Interviewer: The target is a metal-binding protein, and the sequence shown may be one domain of it: MKANSRFLRLAAFAAFIALPPVYAAVPTTIDVHRDANCGCCKKWIAHLEQNGFKVIDHVETDMSAVKQSLGVAPRLASCHTAVIDGKFVEGHVPAEQVRELANRDDLIGVAVPGMPAGSPGMEVDGVSHAYQVIGLNKSGRDEVVAEYPGH
The starting binder, a minibinder of 69 residues, is: SEEEEFRRLYEEYREKMEELAREGRYNELMSLYAEAYDELSELADKYPGIFKEALDLFQDFQKIIEENQ

This is the structural model for those sequences.
Amino acid sequence: MKANSRFLRLAAFAAFIALPPVYAAVPTTIDVHRDANCGCCKKWIAHLEQNGFKVIDHVETDMSAVKQSLGVAPRLASCHTAVIDGKFVEGHVPAEQVRELANRDDLIGVAVPGMPAGSPGMEVDGVSHAYQVIGLNKSGRDEVVAEYPGH
Amino acid sequence: SEEEEFRRLYEEYREKMEELAREGRYNELMSLYAEAYDELSELADKYPGIFKEALDLFQDFQKIIEENQ
């Protein structure tokens, strides 16, 4: 019986590294309404742009009319009001929650009420307060969408 | 009246906020703002006729905060 040339065949296990599909964030357009002289509004706009949003900036003379037309309750009000997919984004909402709002058709909008120190665009030296992102649902009730601890 | 109460509370908060801002006491300033916001926004929510005035006065607080950072 002929001896076969025996080469030790190392089974090259070619691990196909199946890279997960990269879902390139489609640039999502958001309309931001603000007063002309709002510095923290401009900082929040920069935060959104740094996080892949395309911002259309609208300088308004009557922000109360904008908020009323979008159903922003006074308890939720802040310095600026944005609109994305027909939903309001009120105040210094982190970009993560702005993006998550696209999947929340049960919400009229989301808000960070007021101007909490340490929220995006409200960086105050040495100060970071806890705050919440509040969703307003279609029945008019508030829901805590996210919580951010202070420091 | 509700407008008189709102304006009185606003004036009290505004004076204290301006003092804290001048003294560089920013943690106390932001805490006082949060307190003022909660109280005044609840009044505005309860009495819709003062909503526009409430928004204008919140912008004044915003100016105090921004001009002293």
None of the binders discussed here has been made or tested in a lab; the structures, contacts and changes in binding are all computed predictions. The first edit is D45N, in the binder's helix 2. How does it fare?

Designer: D45N is predicted to weaken binding relative to the parent sequence, meaning the best design so far, which here is the start. D45 rests against the target's P74 and R75 and forms a salt bridge with R75. The model gives N45 no reliable placement, so its contacts are unknown. A likely factor is charge: asparagine is neutral and cannot pair with R75 as aspartate does. D45 stays.

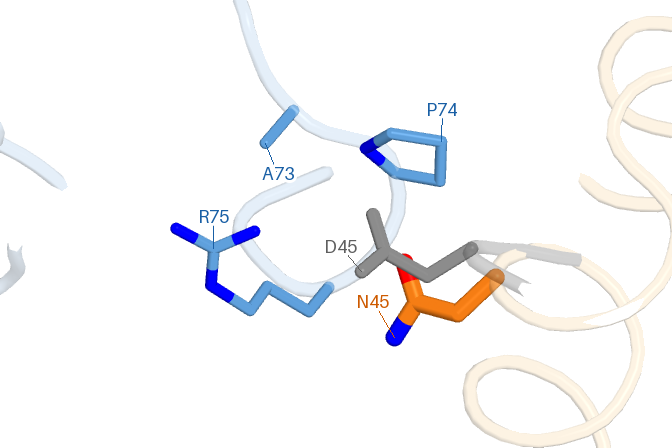
Close-up of D45N near the target's A73, P74 and R75, with the old side chain in gray, the new one in orange and the target's residues in blue. The close-ups each come from a single predicted structure, whose polar contacts are dashed; only those that persist from model to model count as bonds in the text.

Interviewer: S41N is also in helix 2, one turn before position 45. What does it do?

Designer: Predicted binding is about the same. S41 makes only slight contact with the target's P74 and R75, while N41 lies against R75 and its side chain hydrogen-bonds to that residue's backbone. The extra contact brings no predicted gain, and the contacts don't say why. The parent sequence keeps S41.

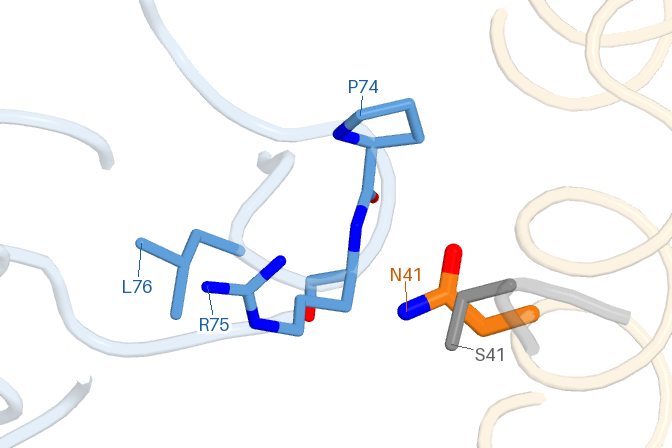
Close-up of S41N with the target's P74, R75 and L76.

Interviewer: Back at position 45, the edit is now D45E. What changes?

Designer: Predicted binding is far stronger, so E45 enters the parent sequence. The contacts with the target's P74 and R75 and the salt bridge with R75 all remain, and the side chain adds a hydrogen bond to R75's backbone. Glutamate keeps the negative charge on a longer side chain, which may help it reach both parts of R75. Elsewhere, the binder's Q69 now touches the target's V124.

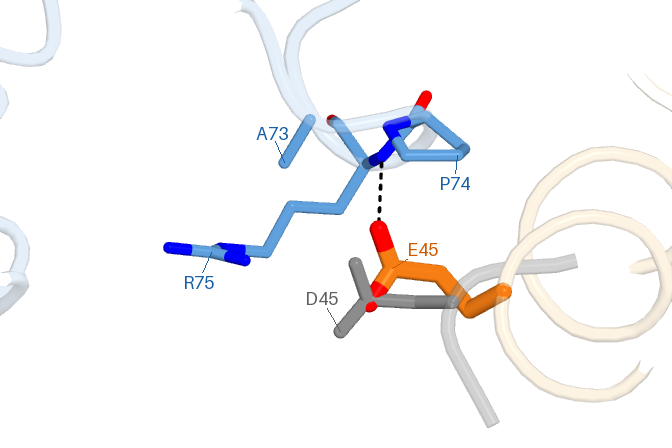
Close-up of D45E beside the target's A73, P74 and R75.

Interviewer: Next is L55Y, in helix 3. What is the outcome?

Designer: L55Y is predicted to bind far more weakly. L55 packs against the target's S64 and K67. Y55 packs on M63 and K67 and gains hydrogen bonds to D35 and to the backbone of C79. Those added contacts don't explain the loss; the larger ring may simply fit poorly where leucine sits. L55 is retained.

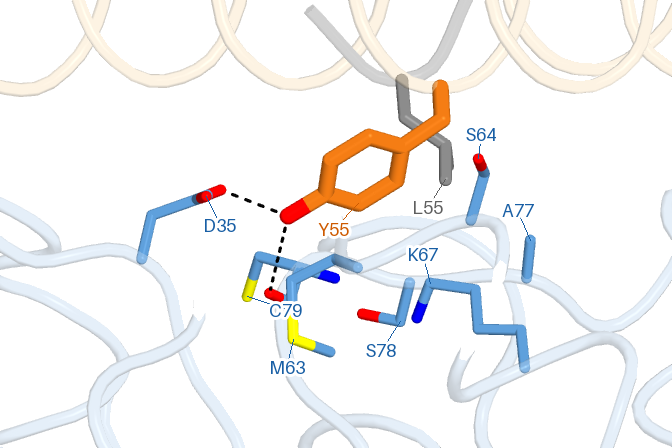
Close-up of L55Y with the target's D35, M63, S64, K67, A77, S78 and C79.

Interviewer: N27S swaps one small polar residue for another in helix 2. How does it compare?

Designer: It underperforms the parent sequence in silico by a wide margin. N27 hydrogen-bonds to the target's H129, whereas S27 only grazes V127. Serine is shorter, which probably puts H129 out of reach. Two contacts elsewhere also disappear: Q59's hydrogen bond to D35 and Q69's contact with V124. N27 remains.

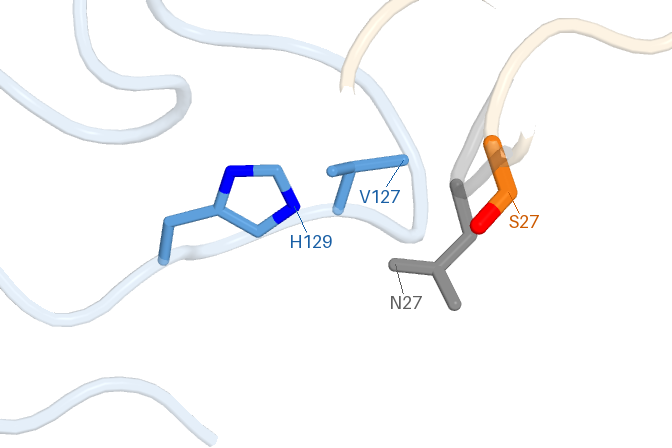
Close-up of N27S near the target's V127 and H129.

Interviewer: Q62N shortens a side chain in helix 3. What does that do?

Designer: Predicted affinity is far lower. Q62 packs on the target's C40 and M115; N62 keeps M115 but loses C40. Asparagine has the same amide group on a shorter chain, so reduced reach is a reasonable explanation. The parent sequence keeps Q62.

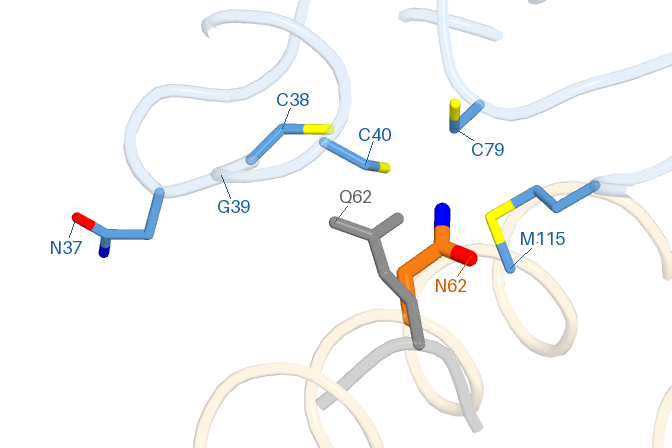
Close-up of Q62N with the target's N37, C38, G39, C40, C79 and M115.

Interviewer: The next design joins two helix 3 edits, K52E/E66D. What is the result?

Designer: The pair is predicted to weaken binding greatly, and neither edit is carried forward. Residue 52 packs on the target's S64 before and after, but its charge is reversed. E66 packs on G39 and C40 and hydrogen-bonds to C40's backbone; D66 hydrogen-bonds to the backbone of both but no longer packs on them. N27 also loses its bond to H129, and M30 and F51 each lose a contact. The two edits come together, so the drop can't be assigned to either.

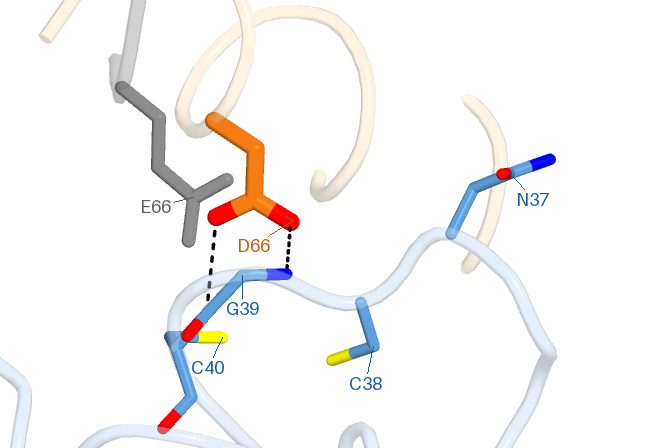
Close-up of E66D with the target's N37, C38, G39 and C40.

Interviewer: Y26T replaces an aromatic residue in helix 2. Does that matter?

Designer: Yes: predicted binding is far weaker. Y26 has only light contact with the target's V124, D125 and V127, and T26 keeps just a trace of it at V124. Nearby, N27 loses its hydrogen bond to H129 and M30 its packing on V124 and V127. Threonine's smaller size may leave this edge of the interface less well supported. Y26 stays.

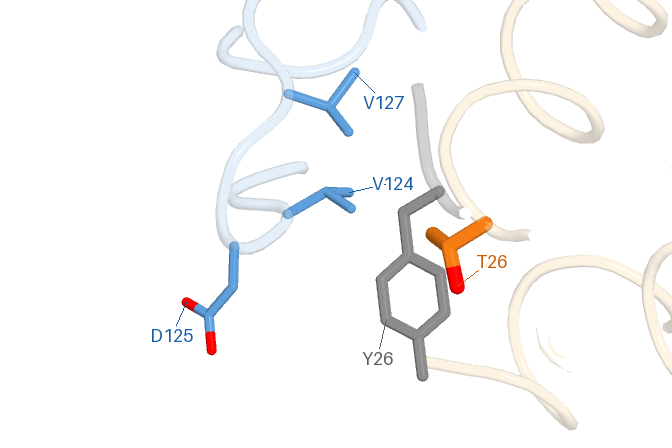
Close-up of Y26T near the target's V124, D125 and V127.

Interviewer: F58Q puts a polar residue in place of an aromatic one in helix 3. What happens?

Designer: F58Q outperforms the parent sequence in silico, and Q58 is carried forward. Neither F58 nor Q58 shows a steady contact with the target here, so the contacts don't explain the gain. If the position faces water, a polar side chain would suit it better than a greasy ring, but that is only an inference.

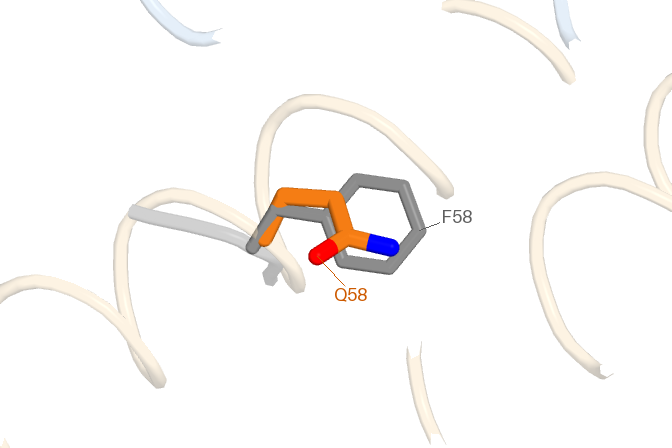
Close-up of F58Q, where no target residue is close enough to be drawn.

Interviewer: M30F, in helix 2, trades a flexible hydrophobic residue for an aromatic one. How does it do?

Designer: M30F is predicted to bind more tightly and joins the parent sequence. M30 packs on the target's A117, V124 and V127. F30 keeps A117 and V124, gives up V127, and adds P116 and M122. The broad, hydrophobic ring probably covers this greasy patch better. Q58 now touches S78 and M115, and F61 touches M115, while E66 loses its packing on G39.

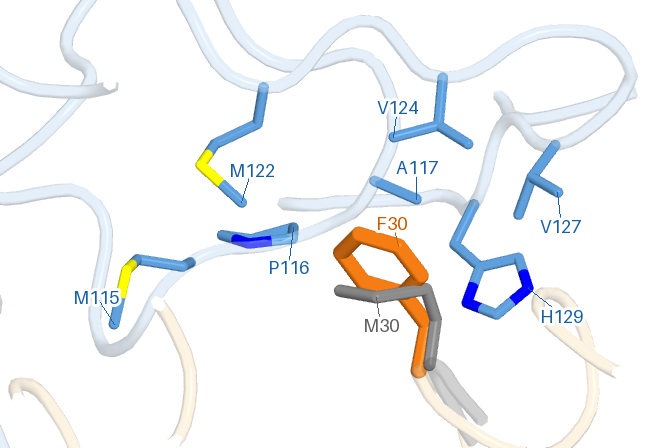
Close-up of M30F with the target's M115, P116, A117, M122, V124, V127 and H129.

Interviewer: Two edits come together next: Q58Y in helix 3 and Q69R in the loop at the binder's end. What is predicted for Q58Y/Q69R?

Designer: Far weaker binding, so both positions stay glutamine. Q58 packs on the target's S78, C79 and M115; Y58 exchanges M115 for A77. R69 packs on V124 and hydrogen-bonds to E123's backbone, but it also sits near K43, where two positive charges would be expected to repel. Nothing here separates the two edits.

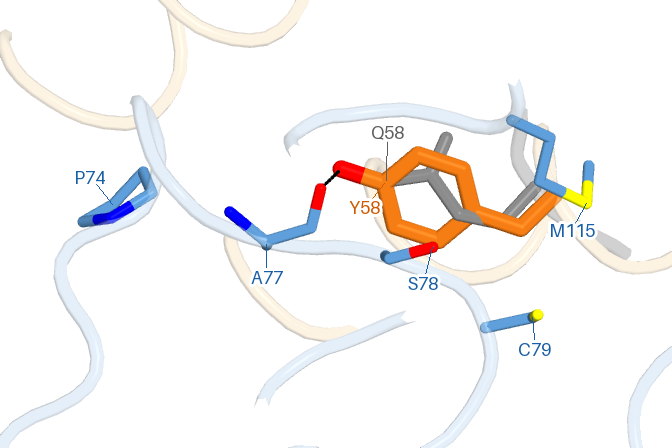
Close-up of Q58Y with the target's P74, A77, S78, C79 and M115.

Interviewer: L55Y comes up again, this time with F30 and Q58 in the parent sequence. Is the result different?

Designer: No, predicted affinity is again far lower. Y55 still packs on the target's S64 and K67, and adds A77 and a hydrogen bond to V72's backbone. Meanwhile Y26, F30 and F51 each lose a contact. As before, tyrosine's bulk may disturb the fit around it. L55 holds.

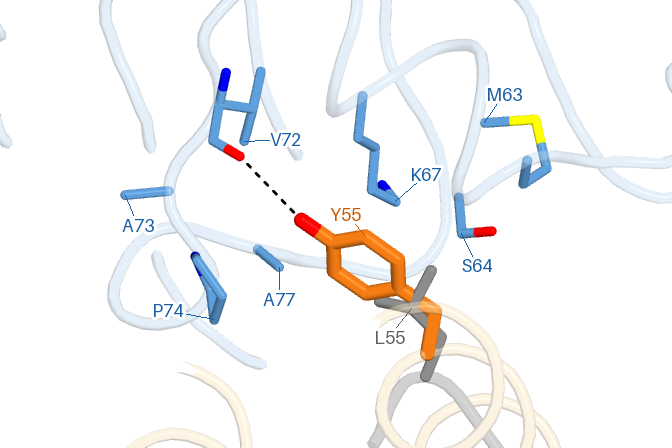
Close-up of L55Y with the target's M63, S64, K67, V72, A73, P74 and A77.

Interviewer: E45R reverses the charge at position 45. What follows?

Designer: E45R is predicted to bind far more weakly. E45 packs on the target's P74 and R75, with a salt bridge to R75 and a hydrogen bond to its backbone. R45 has no dependable modelled position, so its contacts can't be described. Still, arginine facing arginine should repel, which fits the loss. E45 stays.

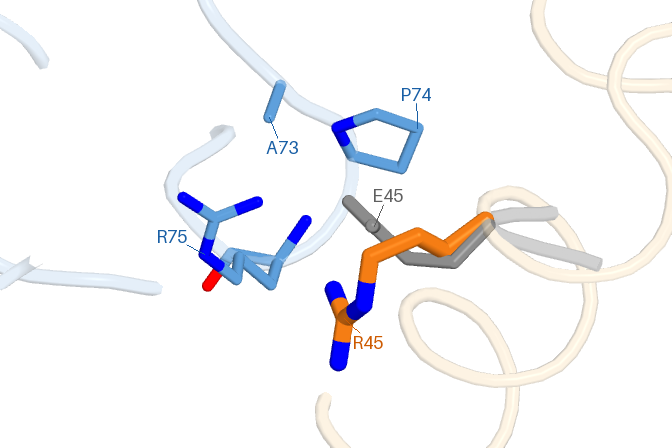
Close-up of E45R, laid onto the earlier design's pose, with the target's A73, P74 and R75.

Interviewer: Y37F removes a single hydroxyl in helix 2. What does it cost or gain?

Designer: Almost nothing: predicted binding is essentially unchanged. Y37 hydrogen-bonds to the backbone of the target's P74, R75, A77 and G114 and packs on A77, P113 and G114. F37 has none of those hydrogen bonds but keeps the packing and adds R75. The retained aromatic packing may make up for the lost bonds. Y37 is kept.

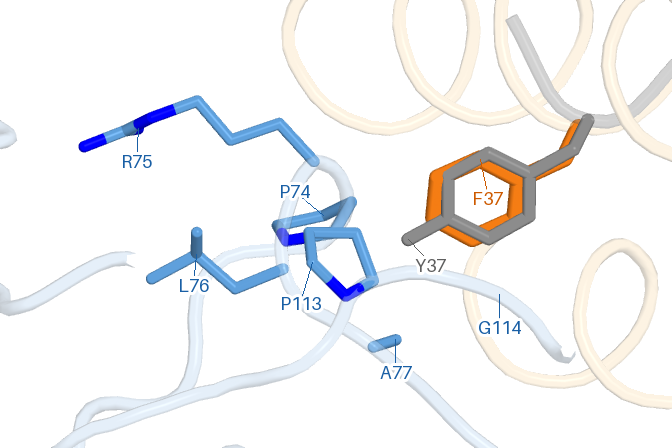
Close-up of Y37F with the target's P74, R75, L76, A77, P113 and G114.

Interviewer: Position 37 changes again in Y37H/E66F, which also edits helix 3. How does the pair rank?

Designer: Level with the parent sequence, so neither edit is adopted. H37 still hydrogen-bonds to the backbone of the target's A77 and G114 and packs on P113 and G114. E66 hydrogen-bonds to G39's backbone; F66 instead packs on C40, K43 and M122. The contacts are rearranged with no net predicted benefit, and one edit could be masking the other.

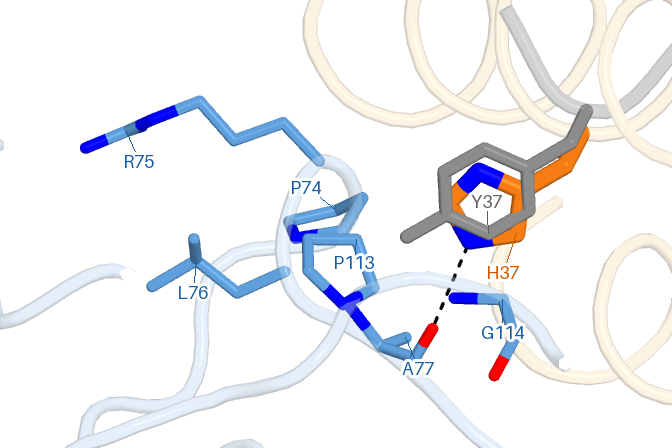
Close-up of Y37H with the target's P74, R75, L76, A77, P113 and G114.

Interviewer: E45D/A54F restores aspartate in helix 2 and adds an aromatic residue in helix 3. What is the outcome?

Designer: Predicted binding is stronger, and both edits enter the parent sequence. D45 packs on the target's P74 but no longer shows E45's salt bridge or hydrogen bond with R75. A54 has no steady target contact, while F54 packs on P74, a hydrophobic pairing that makes chemical sense. Even so, the gain belongs to the pair, since neither edit is tried alone on this parent sequence.

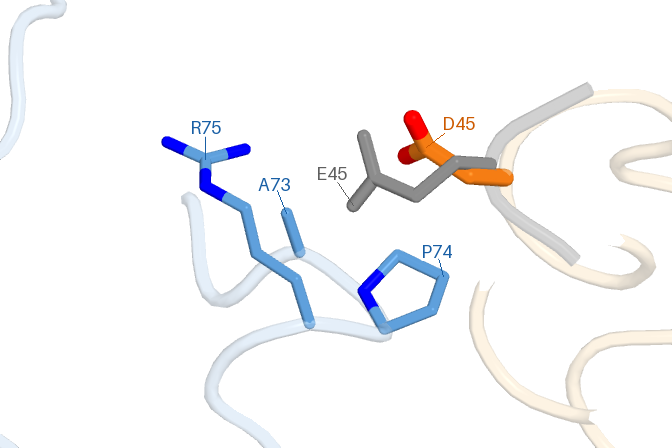
Close-up of E45D with the target's A73, P74 and R75.

Interviewer: F30I keeps position 30 hydrophobic but drops the ring. How does it fare?

Designer: Predicted binding is far weaker, so F30 remains. F30 packs on the target's P116, A117, M122 and V124; I30 keeps only V124 and adds H129. Isoleucine is probably too small to span the patch. N27's bond to H129 and Y33's bond to M115's backbone are lost as well.

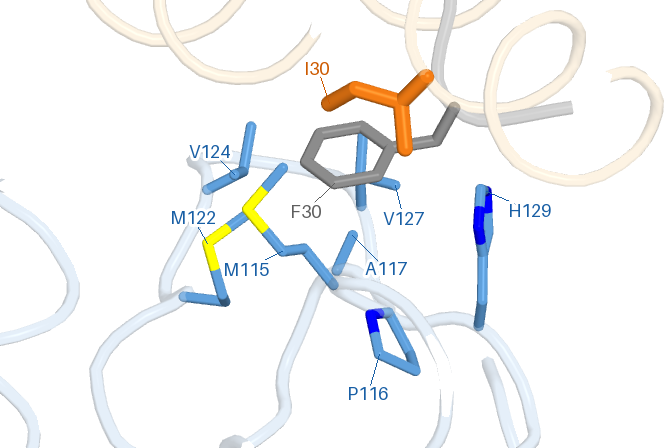
Close-up of F30I with the target's M115, P116, A117, M122, V124, V127 and H129.

Interviewer: Which sequence stands as the overall best?

Designer: The one carrying M30F, A54F and F58Q, with position 45 back to its original aspartate. It is predicted to bind far more tightly than the start: SEEEEFRRLYEEYREKMEELAREGRYNELFSLYAEAYDELSELADKYPGIFKEFLDLQQDFQKIIEENQ

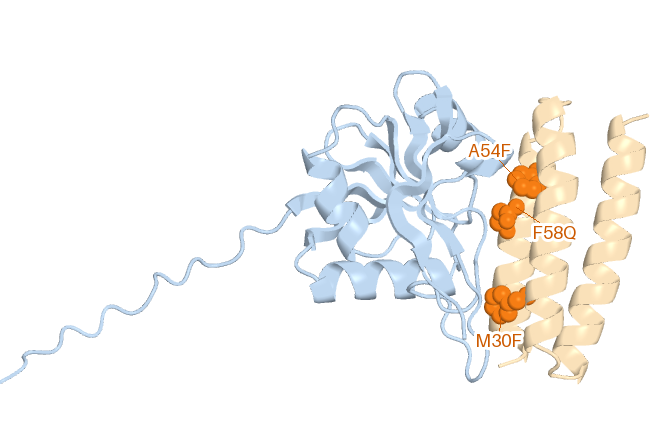
The whole final complex, with the target in pale blue, the binder in pale orange and the side chains that differ from the start as orange spheres.

Interviewer: What, then, does this target want from a binder?

Designer: The predictions favor a large aromatic residue at position 30, against the target's P116, A117, M122 and V124; phenylalanine outranks methionine, and isoleucine does far worse. Position 45, beside R75, favors an acid. Neutral asparagine and positive arginine both lose ground, but whether aspartate or glutamate is better alongside F54 remains open.

Several positions look demanding. N27 suits H129, Q62 suits the stretch from N37 to C40, and L55 suits S64 and K67; serine, asparagine and tyrosine, respectively, are much worse there. Y26 is worth keeping despite its light contact.

Other positions are more forgiving. Position 37 accepts tyrosine or phenylalanine, and histidine when paired with E66F, while position 41 tolerates serine or asparagine. Glutamine is favored over phenylalanine at 58. F54 against P74 looks promising, but its benefit is not isolated from E45D.

What to avoid is a positive charge facing R75, shortened side chains at 27 and 62, and extra bulk at 55. The pairs K52E/E66D and Q58Y/Q69R are also best avoided, though which member does the harm is unknown. New contacts alone are a poor guide: L55Y gains hydrogen bonds both times and is still predicted to bind far more weakly.